# Sequence edits to a minibinder against a RimI-like enzyme

The target is the ribosomal protein S18 acetylase RimI-like enzyme from Murimonas intestini.

Target sequence: MEHFIRRMRPEDYDGVNILMTILHEVHATNRPDLFKPALAPYDLEEFSGLLEDSSRIAYVAEMSGKIAGLCMASIHYPAENPITYQIPYAYITDLCVLPSCQKQGIGKMLFTHMEDFVKSLGIRQISLKVWAFNSSALSFYEDMGFSPRSYIMEKDL

Starting binder: MSREEKAEEARRQIAELIEELRKLDPALAEVMKRLAALVAEVYGPEKTVAPLRTFVRRVRAQN

Computed backbone of the complex, before any changes:
């Protein structure tokens, strides 16, 4: 199979929506108390806004003309604060690969491409959130060199 | 058509759409079967048909 990583484009709308729906299914299925199910998470206006936002970086993996995966991040330059160091960082908001295309290293290629770009900006920190139920995502990010920084804890009353 | 008959027809249409999707991408069809079932459980099967049909058309256009 032939594939490569490139910047997301307006023409990718259908492929991006497919991937974002898959990503949403993981959350809605595992936490139906928190996530409303939905079959169409982006409209064209929201997608265009994403592409025009200079603080956001979006890559796709294209395979034989098909969008096989995506990686999106936001870039942050925190404001001055009296009690914390203001370290620039990238935040991975989404990483998803079509189920039929998994286990071919596409997720790693997407992440590595994003990591290289983030480094080229002089940024030395990347963070993200992984839901506790998502053991495969956790394993993937640990393999990419991530370690936990903090926990968000919950208790039903 | 009664409410029960409309709901049963919608469930048949959902099943047909999932089978169409399975011919295009079997792994994706299993994901969407779970999500469509959850949408149908929360909002009803009738509300699931049109958005699922749109999703299938979108996948077909990518192939």
């Amino acid at each position: 199979m032939e594939h490569f990583i490139r910047r997301m484009r307006p023409e990718d709308y259908d492929g991006v929506n497919i991937l974002m729906t898959i990503l949403h299914e993981v959350h809605a299925t595992n936490r139906p108390d928190l996530f409303k199910p939905a079959l169409a998470p982006y409209d064209l206006e929201e997608f265009s806004g994403l592409l025009e936002d200079s603080s956001r970086i979006a890559y796709v993996a294209e395979m034989s003309g098909k969008i096989a995966g995506l990686c999106m991040a936001s870039i942050h330059y925190p404001a001055e604060n009296p009690i914390t160091y203001q370290i620039p960082y990238a935040y991975i908001t989404d990483l998803c690969v079509l189920p039929s295309c998994q286990k071919q290293g596409i997720g790693k290629m997407l992440f590595t491409h994003m990591e290289d770009f983030v480094k080229s900006l002089g940024i030395r920190q990347i963070s993200l959130k992984v839901w506790a139920f998502n053991s495969s995502a956790l394993s993937f990010y640990e393999d990419m060199g991530f370690s936990p920084r903090s926990y968000i804890m919950e208790k039903d009353l | 058509m009664s409410r029960e008959e409309k709901a049963e027809e919608a469930r048949r249409q959902i099943a047909e759409l999932i089978e169409e999707l399975r011919k295009l991408d079997p792994a994706l069809a299993e994901v969407m079967k779970r999500l469509a079932a959850l949408v149908a459980e929360v909002y009803g099967p009738e509300k699931t048909v049109a958005p699922l049909r749109t999703f299938v058309r979108r996948v077909r256009a990518q192939n």

All structures are computed, and every statement about binding is a prediction from a modeled interface, not a measurement.

Step 1. Leu35Asp gives a large predicted loss relative to the starting design, which remains the parent. Binder Leu35, in helix 2, packs against target Glu25, Pro37 and Leu39; the variant cannot be placed reliably. A carboxylate probably suits neither the nonpolar residues nor the nearby acid.

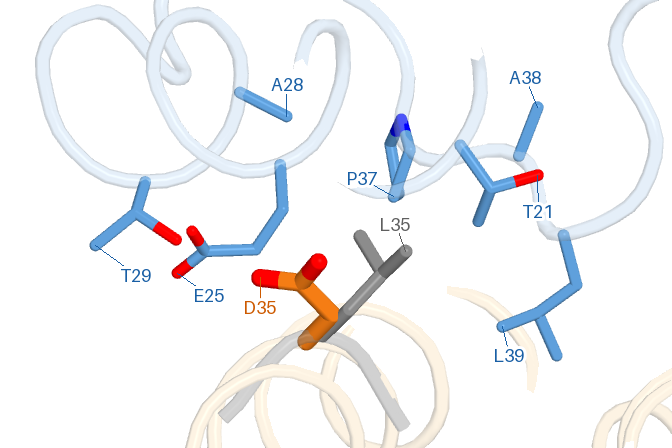
Leu35Asp overlaid on the parent's pose near target Glu25, Pro37 and Leu39, with the old side chain gray, the new one orange and target residues blue. The close-ups each come from a single predicted structure, whose polar contacts are dashed; the text goes by what most predictions agree on, which may be fewer bonds.

Step 2. Ala27Leu + Leu52Lys is strongly disfavored by the calculation. In the parent, Ala27 of helix 2 rests on target Pro99, and Leu52 of helix 3 grazes target Leu39. The variant's binding mode is uncertain, and either added bulk or new charge could be responsible.

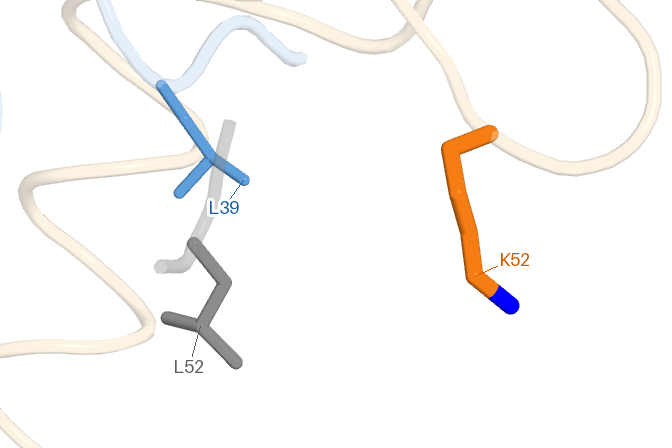
Leu52Lys overlaid on the parent's pose beside target Leu39.

Step 3. Leu35Pro is predicted to be tolerated, without improving on the parent. Proline keeps the contact with target Glu25 but gives up Pro37 and Leu39. Neighboring contacts shift, with binder Ala27, Val31 and Arg34 now meeting target Ser100, Pro99 and Thr29, respectively, which may compensate.

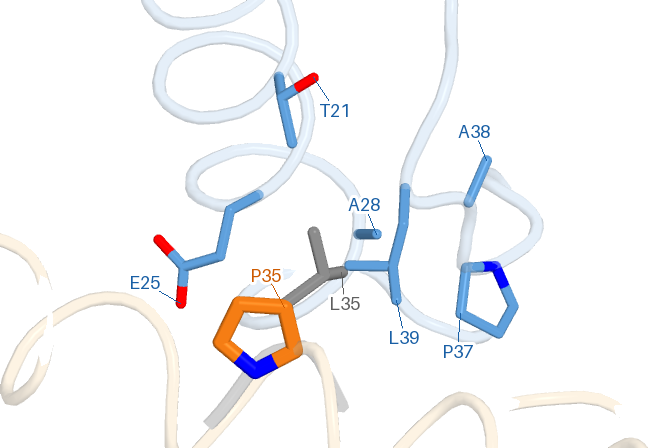
Leu35Pro with target Glu25, Pro37 and Leu39.

Step 4. Leu35Met yields a predicted gain and becomes the parent. Methionine retains leucine's partners and adds target His24 and Ala38, while binder Arg34 and Leu52 gain packing on target Glu25 and Leu39, respectively. The longer, flexible nonpolar chain appears to fill this site more completely.

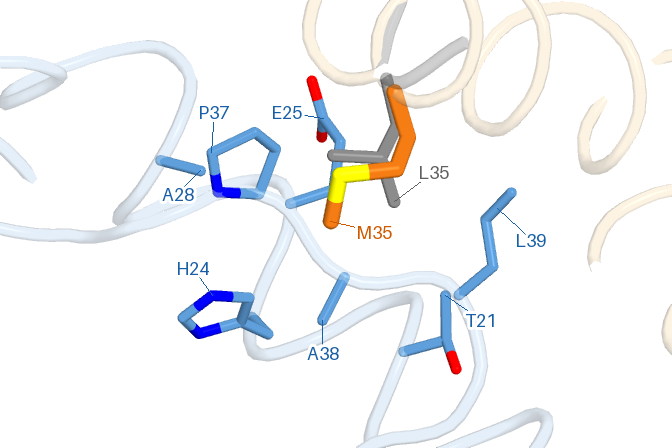
Leu35Met with target His24, Glu25, Pro37, Ala38 and Leu39.

Step 5. For Leu28Glu, the predicted effect is strongly negative. Binder Leu28, in helix 2, lies against target Ile22, whereas the variant has no dependable pose. Placing a charge against this hydrocarbon side chain is probably costly.

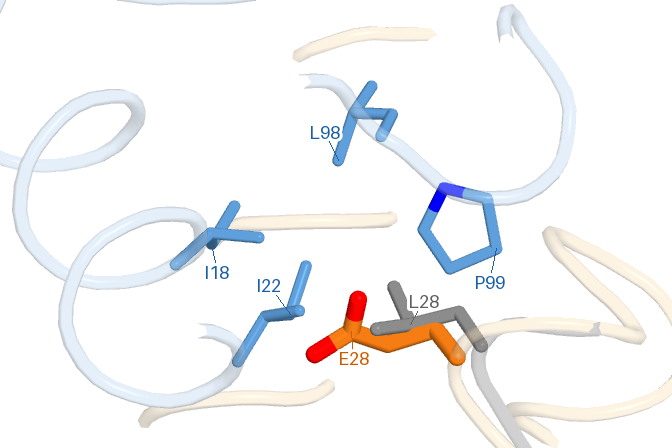
Leu28Glu overlaid on the parent's pose near target Ile18, Ile22 and Leu98.

Step 6. Ala27Glu leaves predicted binding essentially unchanged and is not retained. Glutamate packs on target Pro99 as alanine does, suggesting that this position has room for a longer, charged residue but gains little from it.

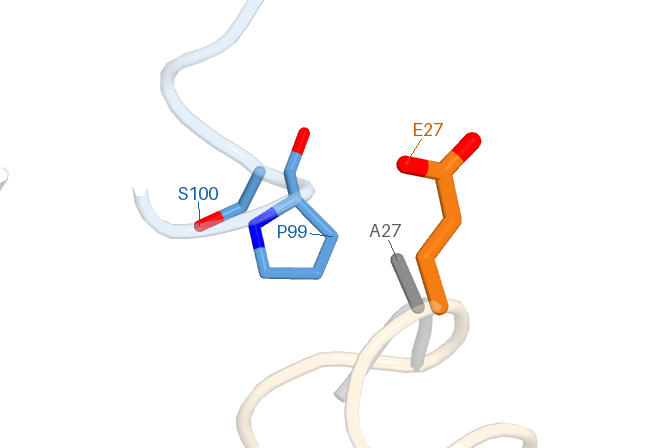
Ala27Glu with target Pro99 and Ser100.

Step 7. Met32His + Arg58Phe is predicted to be severely damaging, and no convincing complex emerges. Binder Met32, in helix 2, packs on target Thr21. Arg58, in helix 3, lies along target Asp14, Asn17 and Ile18 and forms a salt bridge with Asp14. Phenylalanine cannot supply that bridge, although either edit may contribute.

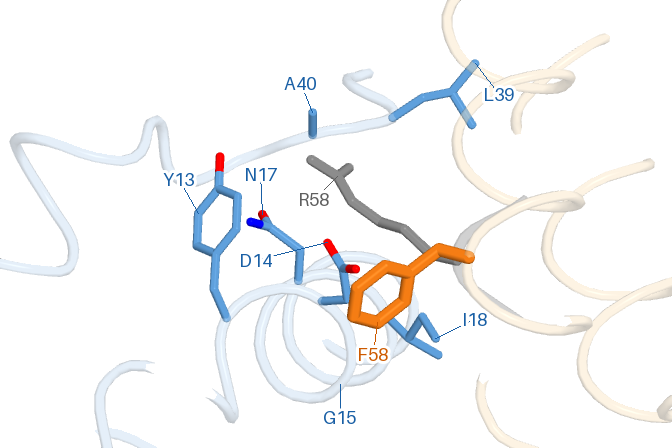
Arg58Phe overlaid on the parent's pose near target Asp14, Asn17 and Ile18.

Step 8. The predicted effect of Tyr43Trp is neutral, so the parent stands. This helix 2 position trades packing on target Pro37 for packing on Lys36 and a hydrogen bond to the Pro37 backbone. The two arrangements appear comparable.

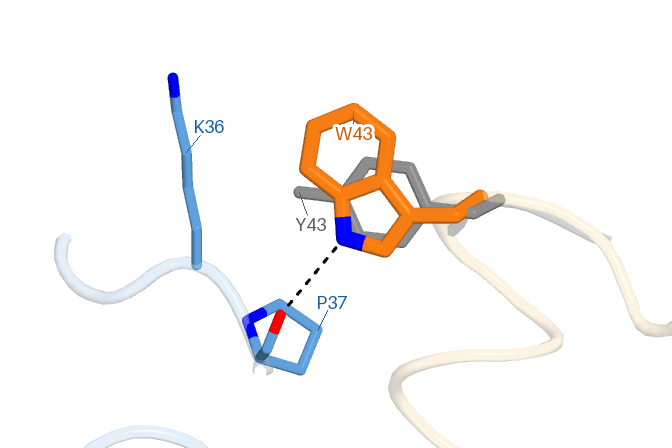
Tyr43Trp with target Lys36 and Pro37.

Step 9. Leu28Tyr produces a large predicted loss. Tyrosine keeps target Ile22 and also reaches Ile18 and Leu98, while binder Arg58 picks up target Tyr13. These added contacts do not explain the result; a bulky ring with a polar hydroxyl may fit poorly among the aliphatic residues.

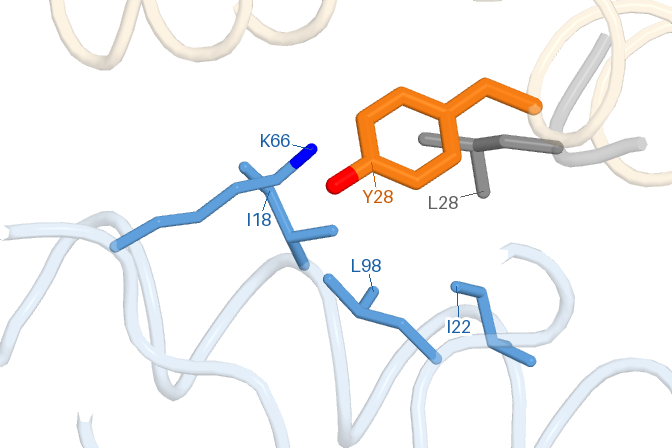
Leu28Tyr with target Ile18, Ile22 and Leu98.

Step 10. The calculation strongly disfavors Leu38Glu + Phe55Asn. In the parent, Leu38 of helix 2 covers target Ala28, Thr29 and Pro37, and Phe55 of helix 3 covers target Ile18 and Thr21. The variant's placement is unresolved. Both edits plausibly remove hydrophobic packing, but their effects cannot be separated.

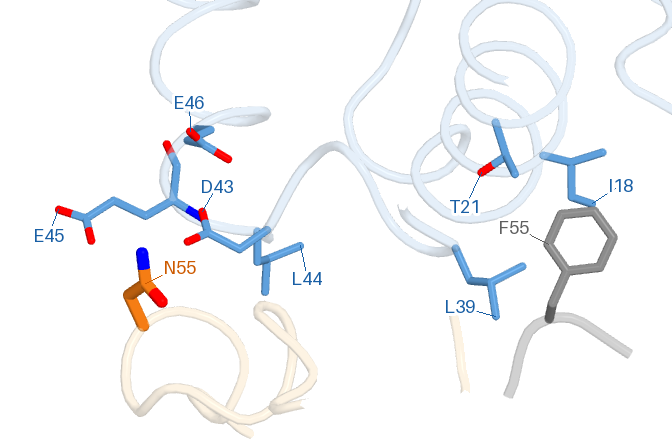
Phe55Asn overlaid on the parent's pose near target Ile18 and Thr21.

Step 11. Arg34Gln alone causes a large predicted loss. Binder Arg34, in helix 2, both packs against target Glu25 and forms a salt bridge with it. With the shorter, neutral glutamine, no reliable pose is found, suggesting that the charge pair helps anchor the helix.

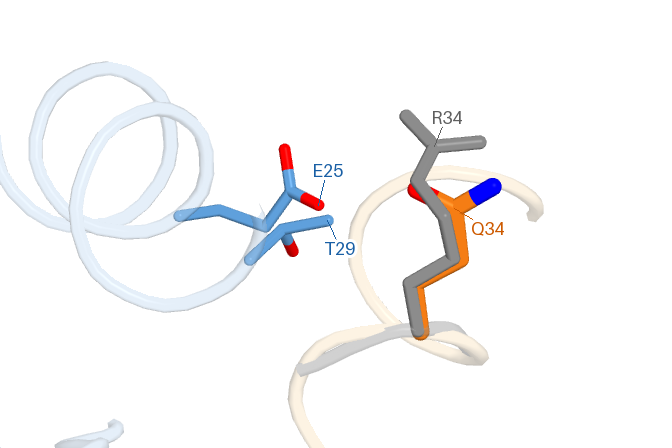
Arg34Gln overlaid on the parent's pose near target Glu25 and Thr29.

Step 12. Arg58His is predicted to be damaging, though less so than Arg34Gln. Histidine still packs on target Asp14 and Ile18, but loses Asn17 and replaces the Asp14 salt bridge with a hydrogen bond. Binder Gln62 gains a contact with target Gly15. Arginine's reach and charge seem only partly replaceable.

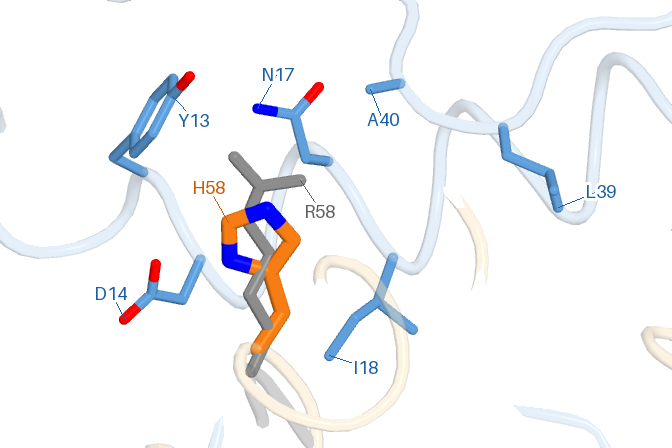
Arg58His with target Asp14, Asn17 and Ile18.

Step 13. Val39Phe is favored by the calculation and joins Met35 in the parent. Valine, in helix 2, touches target Pro37 and Leu39; phenylalanine also reaches Ala38. Fuller coverage of this nonpolar loop probably outweighs the contacts lost between binder Met35 and target Leu39, and between binder Leu38 and target Thr29.

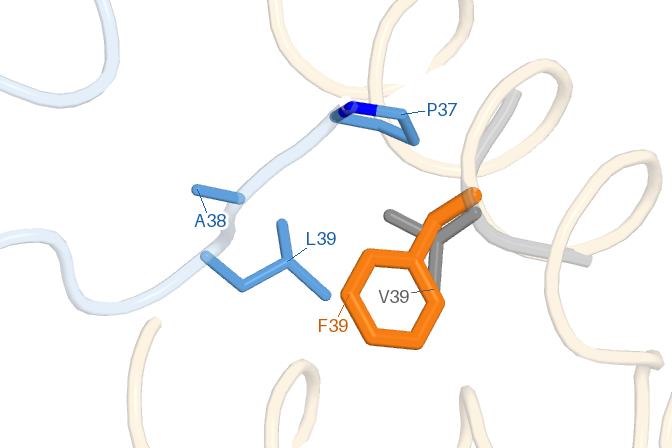
Val39Phe with target Pro37, Ala38 and Leu39.

Step 14. Lys33Glu makes no appreciable predicted difference and is not carried forward. Neither side chain at this helix 2 position contacts the target persistently, which probably explains why the charge can be reversed.

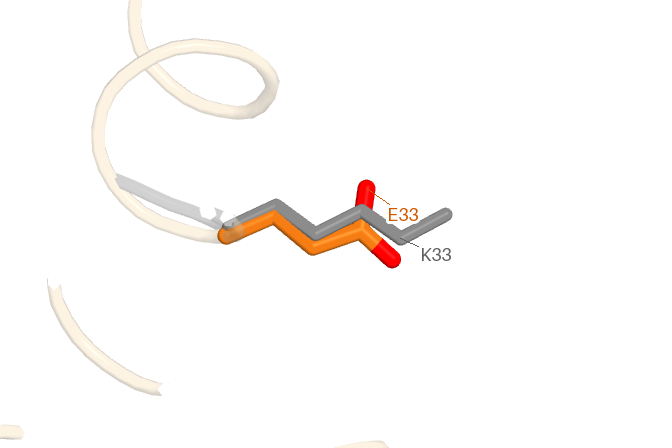
Lys33Glu, with no target residue close enough to be drawn.

Step 15. Asp25Glu + Met32Ile is predicted to be advantageous, and both edits enter the parent. Binder Asp25, in a loop, hydrogen-bonds to target Ser100. The longer glutamate keeps this bond and restores a salt bridge to target Lys66 that the starting design has but the parent lacks. Ile32 only brushes target Thr21 and Leu39, whereas Met32 packs on Thr21, and binder Met35 regains target Leu39. The bridge may help, but neither edit is tested alone.

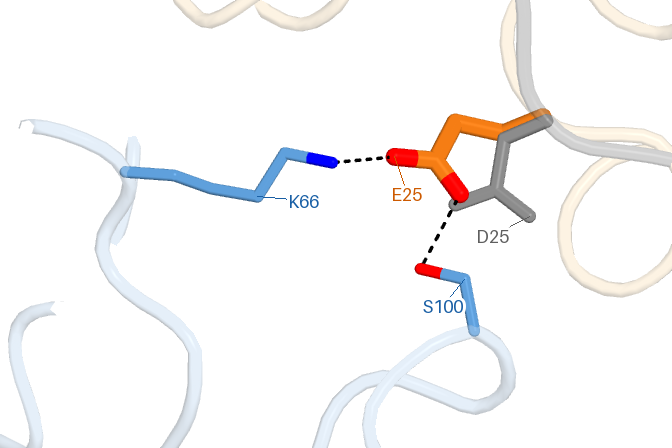
Asp25Glu with target Lys66 and Ser100.

Step 16. With Leu52Gly + Phe55Glu, the predicted loss is large and the pose indeterminate. These helix 3 edits remove the leucine that packs on target Leu39 and the ring that covers target Ile18 and Thr21. Lost nonpolar surface, the new charge or helix weakening by glycine could each contribute.

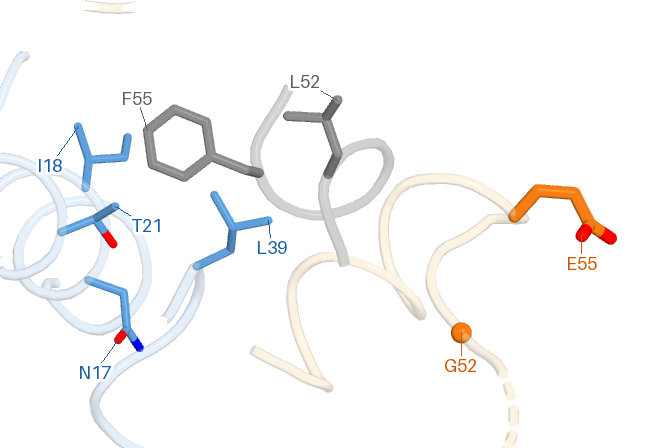
Leu52Gly + Phe55Glu overlaid on the parent's pose near target Ile18, Thr21 and Leu39.

Step 17. Glu25Thr + Arg34Asn has a strongly negative predicted effect, with no trustworthy pose. Short, neutral residues can reproduce neither the salt bridge from binder Glu25 to target Lys66 nor that from binder Arg34 to target Glu25. Given step 11, losing the arginine might suffice.

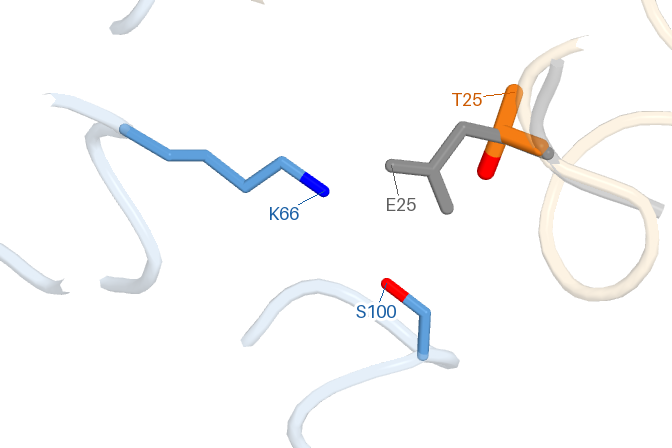
Glu25Thr overlaid on the parent's pose near target Lys66 and Ser100.

Step 18. Glu25Arg is predicted to be highly damaging. The binder glutamate engages target Lys66 and Ser100, whereas the arginine variant cannot be positioned with confidence. Reversing the charge probably turns attraction to Lys66 into repulsion.

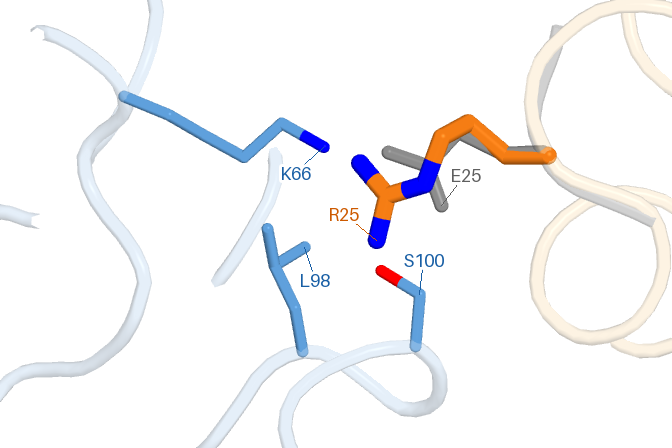
Glu25Arg overlaid on the parent's pose near target Lys66 and Ser100.

Step 19. Leu38Lys + Phe39Trp gives a large predicted loss. Tryptophan keeps phenylalanine's contacts with target Pro37, Ala38 and Leu39, but lysine only skims target Ala28, Pro32 and Pro37, where leucine packs on Ala28 and Pro37. Binder Arg34, Met35 and Arg58 also lose packing on target Glu25, Ala28 and Asn17, respectively. The interface seems to loosen, though neither edit is isolated.

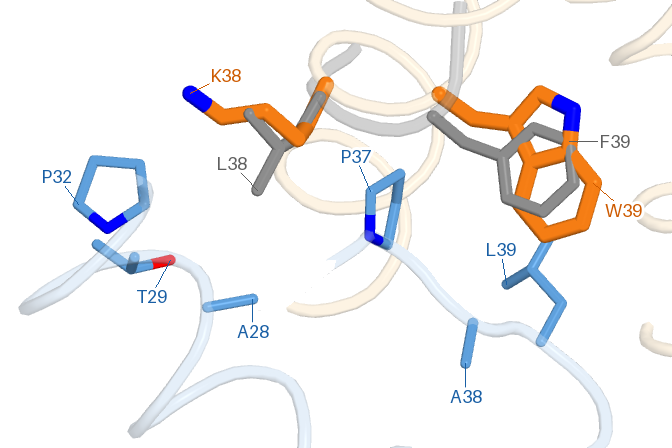
Leu38Lys + Phe39Trp with target Ala28, Pro32, Pro37, Ala38 and Leu39.

The best design is that of step 15, carrying Asp25Glu + Met32Ile + Leu35Met + Val39Phe. Its interface is modeled with confidence, and its predicted binding is far better than that of the starting design.

Final binder: MSREEKAEEARRQIAELIEELRKLEPALAEVIKRMAALFAEVYGPEKTVAPLRTFVRRVRAQN

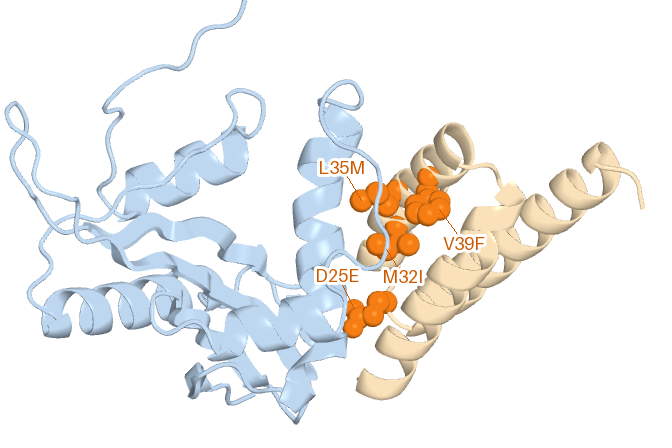
The final complex, with the target pale blue, the binder pale orange and side chains that differ from the start as orange spheres.

For this target, the predictions favor a nonpolar core supported by complementary charges. Binder Met35 and Phe39 supply flexible and aromatic packing on the target's Pro37–Leu39 loop, aided by Leu38, Val42, Tyr43, Pro51 and Leu52. Target Ile22 is best met by leucine among the residues tried at binder position 28. Binder Phe55 covers target Ile18 and Thr21, although it is changed only in paired edits. The favored charges are arginines at binder positions 34 and 58, facing target Glu25 and Asp14, and an acid at binder position 25, facing target Lys66 and Ser100.

Binder positions 27, 33 and 43 tolerate the single edits tried, without predicted benefit. The calculations argue against acids at binder positions 28 and 35, tyrosine at 28, replacing either bridging arginine, and a positive charge at 25. Paired edits also suggest, less firmly, keeping positions 38, 52 and 55 hydrophobic.